A phenylalanine on one of the target's helices marked the binding site, which stretched from there across a proline-containing loop to a cluster of acidic side chains. The target was a DUF6876 domain-containing protein from Flavobacteriaceae, possibly a single domain of it, and the binder was an 80-residue minibinder. All structures and all changes in binding were computational predictions, and none was checked by experiment.

Target sequence: MTGTRYTDGLKFLANTAECYWLITDTSIIAKNLMDRSSFITIDFKRLLVEIQDSTGYEAEIVYGDDNDNILESYRYRVTDFPLDEIRLFFINDTLMLPNEY

Starting binder sequence: NNAARPRGSARWFRFQRRVRSAARTLNRLLRLLGEPPVDEAEVIAELEELSDAEVVALGARIRELIEIELQKALARRRQQ

The two are predicted to dock like this:
């Protein structure tokens, strides 16, 4: 948990969209997945409204490797986040945006 | 809209959180652009009239603005 880092781009995103919860959660989970892949993709997607209504979950985050295999996924009931989707990468204990790779 | 999003319902609360987050994000982006801030209550009132499809489009637009401003910030860092 301690020792994970995030880039200046992630800091910018977190400040602009007030999404440090996303940074914290994804860093913790991706760190625990590094023994399965040295490259973790992280895909946040807001669920379709119909799915939100039926399940009570707002969004899902899917963690994958560099070969499009799904490693884990988690659903979130509450997000304070303005976007429908965003992708992050976790490499060398560092969380970053794809354009920073 | 009370018919689509009854006040106090789960759908209403999810919508309110998203709209408020979007309004705060837009104001932060305006600050980065050097523009005067807008009244968040007025922005929220405008956003509350949006359909579900329009909210998705808003999210896409905010992502574009964030990306634009992020690229400017990264470019300034590389020049230092």

In the starting model, the binder's first helix presented a row of arginines: Arg11 and Arg14 paired with target Asp53, Arg17 with Glu58, Arg18 with Asp84, and Arg24 and Arg28 with Glu18. Binder Leu32 and, from the third helix, Ile66, Glu69 and Leu70 gathered around the phenylalanine, target Phe12. Each mutant below carried one new mutation in the binder and was compared with the best design so far.

Ser21Arg, in the first helix, was disfavored by the calculation. The serine had rested against target Phe81. The arginine formed salt bridges with target Glu18 and Asp80, hydrogen-bonded to the backbone of Ala17 and Glu18, and lay against Asp80 and Pro82. However, binder Arg18 lost its hydrogen bond to the backbone of target Pro82, and binder Val56 lost contact with target Asp84. Accommodating the long side chain may have cost more than its new bonds returned.

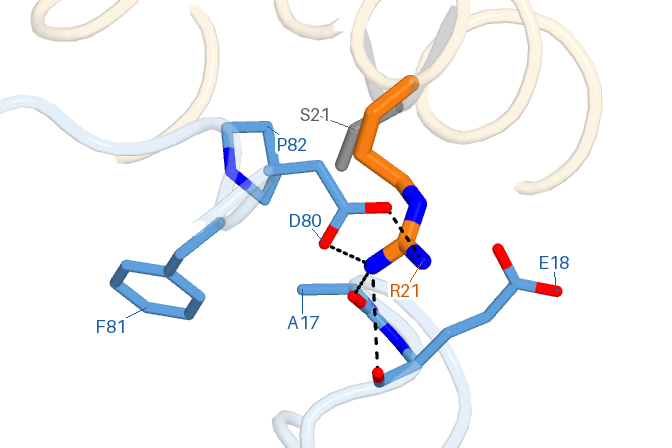
Ser21Arg, with the old side chain in gray, the new one in orange, and target Ala17, Glu18, Asp80, Phe81 and Pro82 in blue. These views use one predicted model apiece and draw its polar contacts as dashes; some don't hold up in repeat predictions, and the text doesn't count them.

Ala22Ile, at the next position, increased predicted affinity. Alanine had only grazed target Pro82, whereas isoleucine packed against it. The proline ring offers a nonpolar surface, and the larger hydrocarbon side chain probably filled space beside it that a methyl group could not. This mutant became the best design so far.

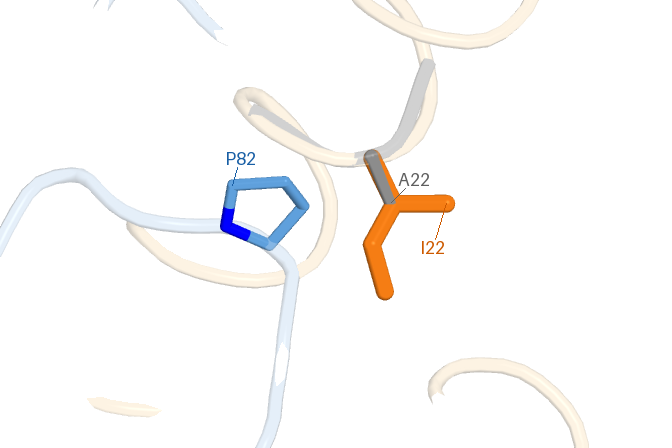
Ala22Ile beside target Pro82.

Arg17Gln, also in the first helix, was inferior by the score. Glutamine kept the arginine's contact with target Val78 but, being neutral, could not keep its salt bridge to Glu58. Elsewhere, binder Arg63 replaced Arg18 as the salt-bridge partner of target Asp84, and binder Arg11 lost contact with target Val49. The missing charge opposite Glu58 was the most direct explanation, and Arg17 was retained.

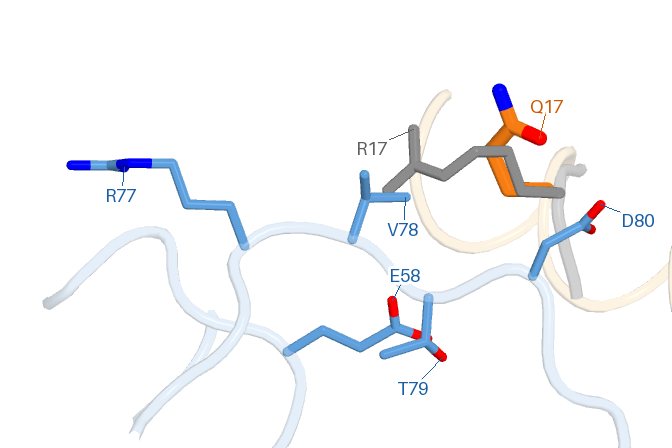
Arg17Gln with target Glu58, Arg77, Val78, Thr79 and Asp80.

Pro6Arg, in a loop near the binder's N terminus, was predicted to be harmful. Neither residue made a persistent contact with the target, so the interface did not explain the result. Proline restricts the backbone, and replacing it may have loosened the approach to the first helix.

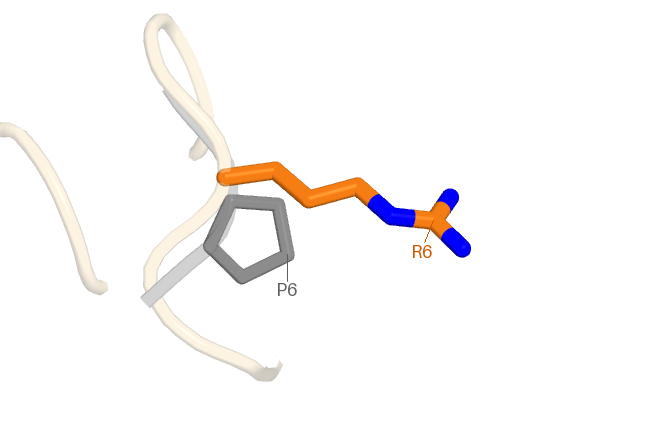
Pro6Arg, with no target residue near enough to be drawn.

Arg18Gln made the binder much less likely to bind, by the model. The first-helix arginine had donated a hydrogen bond to the backbone of target Pro82 and formed a salt bridge with Asp84, while lying against target Arg46 despite their like charges. With glutamine, no binding arrangement could be predicted reliably. The shorter, neutral side chain would have relieved any repulsion from Arg46, but apparently could not stand in for the arginine's bonds to the loop.

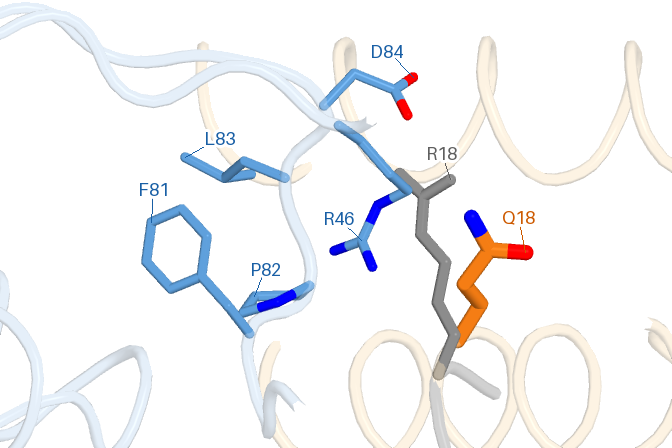
Arg18Gln laid onto the earlier design's pose, with target Arg46, Phe81, Pro82, Leu83 and Asp84.

Ser21Ala was predicted to be harmless, though it offered no clear gain. In the design carrying Ile22, the serine lay against target Pro82; alanine kept that contact and also touched Asp80. The hydroxyl group thus appeared dispensable, and small size seemed to matter more than polarity. Serine stayed in place.

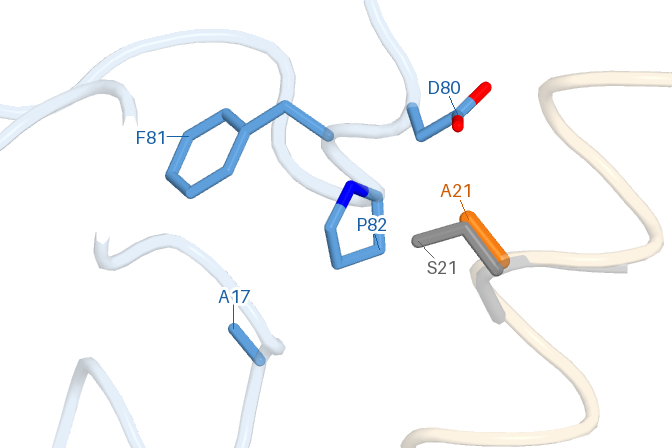
Ser21Ala with target Ala17, Asp80, Phe81 and Pro82.

With Val56Ile, in the third helix, predicted affinity decreased sharply. Valine had sat against target Asp84, but the binder shifted and isoleucine met Val49 instead. Binder Arg11 lost its salt bridge to target Asp53 and Arg14 its hydrogen bond to Gln52, while Arg18 paired with Asp53 and Arg28 with Asp80. Additional nonpolar bulk was probably a poor fit beside the Asp84 carboxylate, and the new pairings did not compensate.

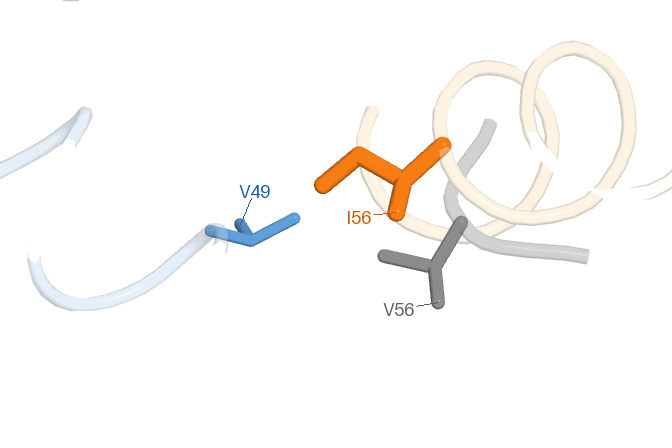
Val56Ile near target Val49, with the old binder laid onto the new pose.

The calculation strongly disfavored Arg77Pro, near the end of the third helix. Binder Arg77 had lain against target Asp8 and formed a salt bridge with it. Proline made no lasting contact, and the binder adopted a different pose. Because proline both removes the charge and disrupts helical hydrogen bonding, the two possible causes could not be separated.

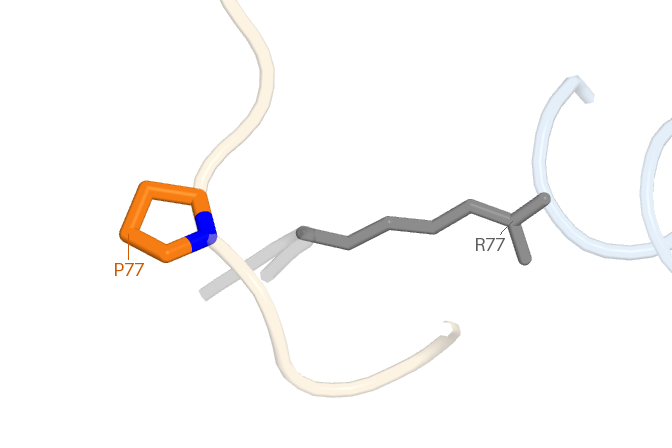
Arg77Pro, with the old binder laid onto the new pose and no target residue within drawing range.

Leu70Phe, in the same helix, lowered predicted affinity. Leucine had fitted against target Gly9 and Phe12, where the glycine's lack of a side chain lets another helix approach closely. The phenylalanine instead touched target Leu13, Thr16, Ala17, Pro82 and Leu83, with the binder docked differently. The rigid ring may have been too large for the original niche, and its wider set of contacts belonged to a less favored arrangement.

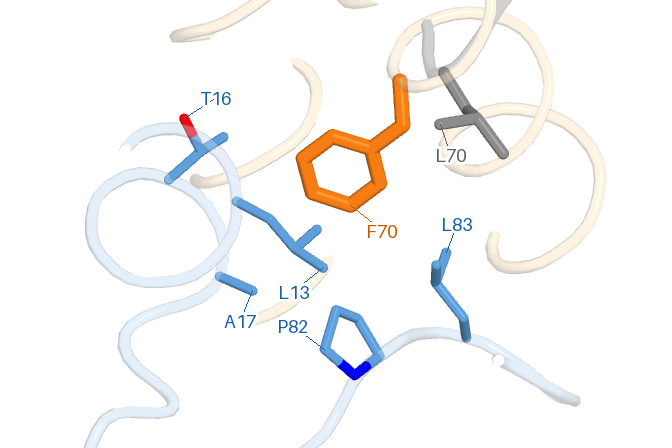
Leu70Phe with target Leu13, Thr16, Ala17, Pro82 and Leu83, the old binder laid onto the new pose.

Val56Asn was superior by the score. Like valine, asparagine lay against target Asp84, but its surroundings changed. Binder Ala60 came into contact with Asp84, and binder Arg63 formed a salt bridge with it and packed against Glu85. Binder Arg18 gave up its own bridge to Asp84, and Arg11 no longer touched target Val49. A compact polar amide plausibly suited the carboxylate better than valine or isoleucine did, although no hydrogen bond between them was seen. The mutation was carried forward together with Ala22Ile.

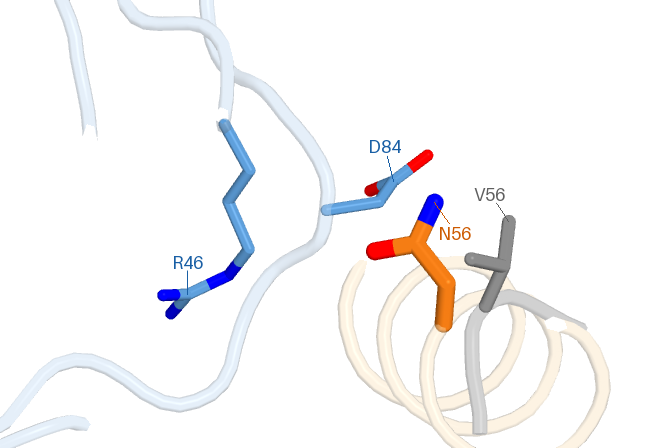
Val56Asn with target Arg46 and Asp84.

Gln16Arg, in the first helix, left the binder less likely to bind, by the model. Neither side chain engaged the target consistently, and the contacts offered no explanation. Extra positive charge was evidently not enough in itself, even against an acidic site.

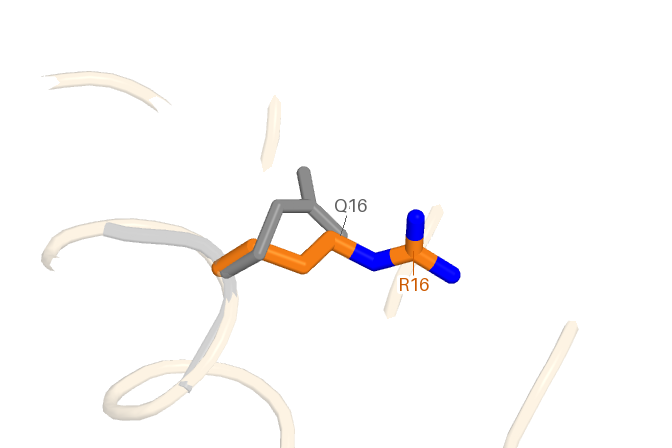
Gln16Arg, with no target residue close enough to appear.

Arg18Gln, now made in the design containing Asn56, was predicted to be very harmful. Here the arginine had no salt bridge to target Asp84; it lay against Arg46 and hydrogen-bonded to the backbone of both Pro82 and Leu83. The glutamine mutant again yielded no trustworthy complex. This suggested that the arginine's value lay less in the salt bridge than in reaching the loop's backbone carbonyls with its guanidinium group.

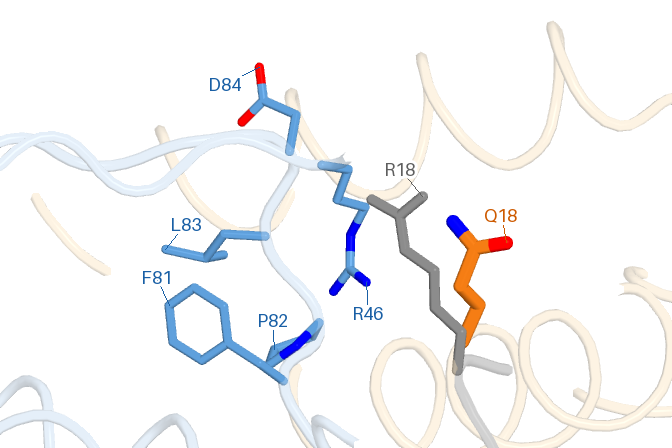
Arg18Gln superimposed on the earlier design's pose, with target Arg46, Phe81, Pro82, Leu83 and Asp84.

Leu74Tyr, in the third helix, was far inferior by the score. Leucine had only brushed target Glu100. Tyrosine packed against target Gly9, Phe12 and Leu97, but in a different binding pose. Gly9 and Phe12 had been the partners of binder Leu70, so the aromatic ring may have competed for an occupied surface instead of extending the interface.

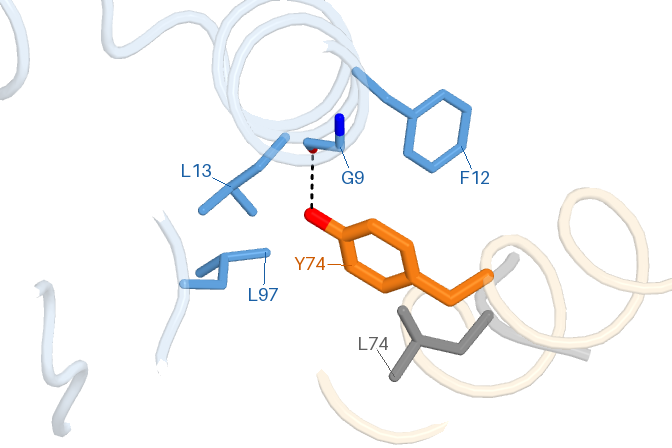
Leu74Tyr with target Gly9, Phe12, Leu13 and Leu97, the old binder laid onto the new pose.

Phe15Met, in the first helix, caused a large decrease in predicted affinity. Neither residue maintained contact with the target, yet the binder moved. Binder Arg14 lost its hold on target Gln52 and its packing against Glu58 and settled against Asp53, while binder Arg18 bonded to Gln52 and Asp53. The effect was presumably indirect: the phenylalanine may have supported the binder's own fold and thereby positioned the arginines.

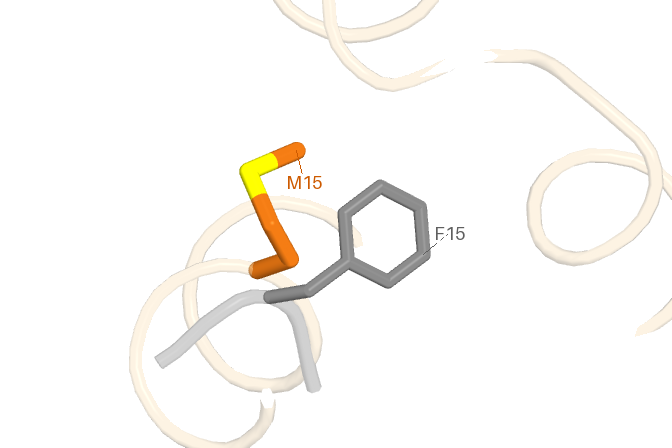
Phe15Met, with the old binder laid onto the new pose and no target residue in range.

Ala60Arg, in the third helix, was disfavored by the calculation. It turned a simple contact with target Asp84 into a salt bridge, but binder Arg63 lost its packing against target Glu85. Since Arg63 already paired with Asp84, a second arginine one helical turn away may have crowded it while adding little.

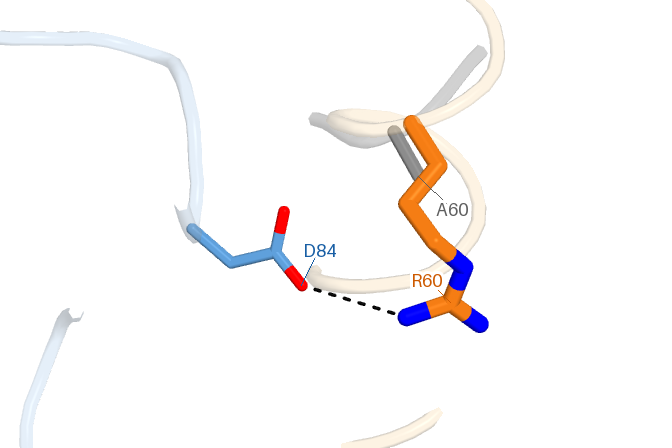
Ala60Arg beside target Asp84.

By the model, Ser21Val was much less likely to bind. Valine touched target Asp80 in place of the serine's partner, Pro82, and the binder slid out of position. Binder Arg11 lost target Asp53 and Arg14 lost Gln52; binder Arg18 took up both, and Arg24 paired with Asp80. Taken with the arginine and alanine mutants, this pointed to limited room at position 21. Valine branches next to the backbone and probably could not bend away as arginine could.

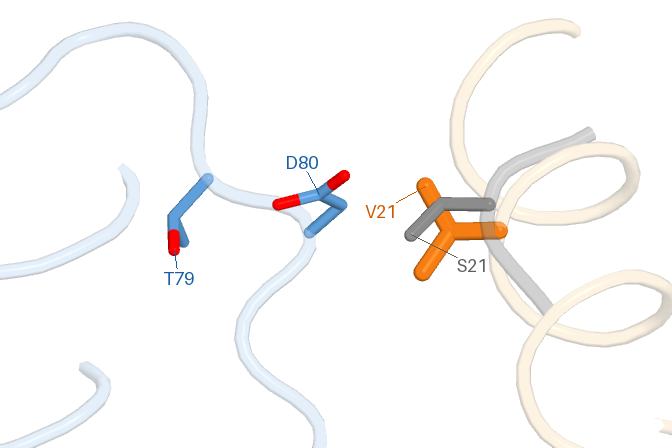
Ser21Val with target Thr79 and Asp80, the old binder laid onto the new pose.

Asp52Glu, in the third helix, left predicted affinity essentially unchanged. Both residues lay against target Val49, and lengthening the side chain by a methylene preserved the charge without adding a partner. Aspartate was kept.

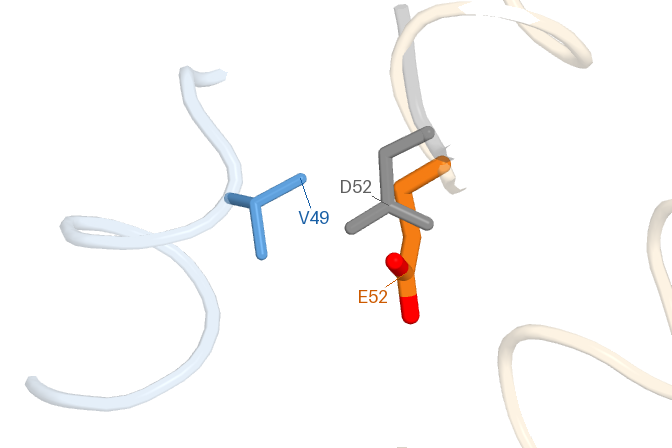
Asp52Glu beside target Val49.

The best design overall combined Ala22Ile and Val56Asn. It was far superior to the starting design by the score, and its interface was predicted with confidence.

Final binder sequence: NNAARPRGSARWFRFQRRVRSIARTLNRLLRLLGEPPVDEAEVIAELEELSDAEVNALGARIRELIEIELQKALARRRQQ

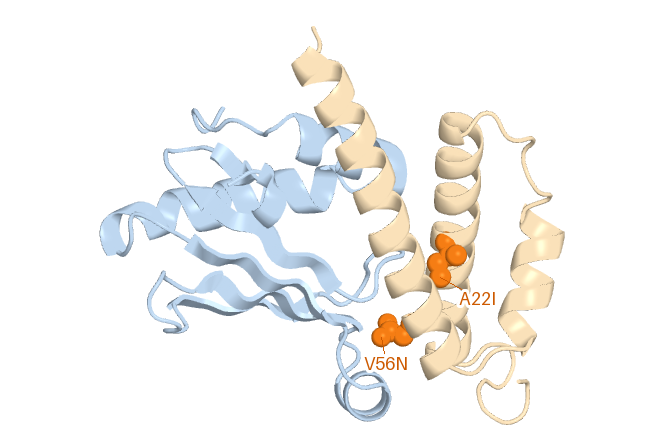
The final complex, with the target in pale blue, the binder in pale orange, and the side chains changed by Ala22Ile and Val56Asn as orange spheres.

Overall, the predictions favored a binder closely fitted to the target loop from Pro82 to Asp84. This meant arginine at binder position 18 to bond to the loop's backbone, a small serine or alanine at 21, a nonpolar isoleucine at 22 against Pro82, and a compact polar residue at 56 beside Asp84, with alanine at 60 leaving room for Arg63. On either side, they favored arginine at binder position 17 opposite target Glu58, leucine at 70 against Gly9 and Phe12, and arginine over proline at 77 opposite Asp8. Binder Arg11, Arg14, Arg24 and Arg28 supplied further salt bridges, and Leu32 and Ile66 covered target Phe12, although none of these was tested by mutation. The predictions disfavored larger side chains at 21, added hydrophobic bulk at 56, aromatic rings at 70 or 74, extra arginines at 16 or 60, and the replacements tried for Pro6 and Phe15, even though those two residues had no steady contact with the target.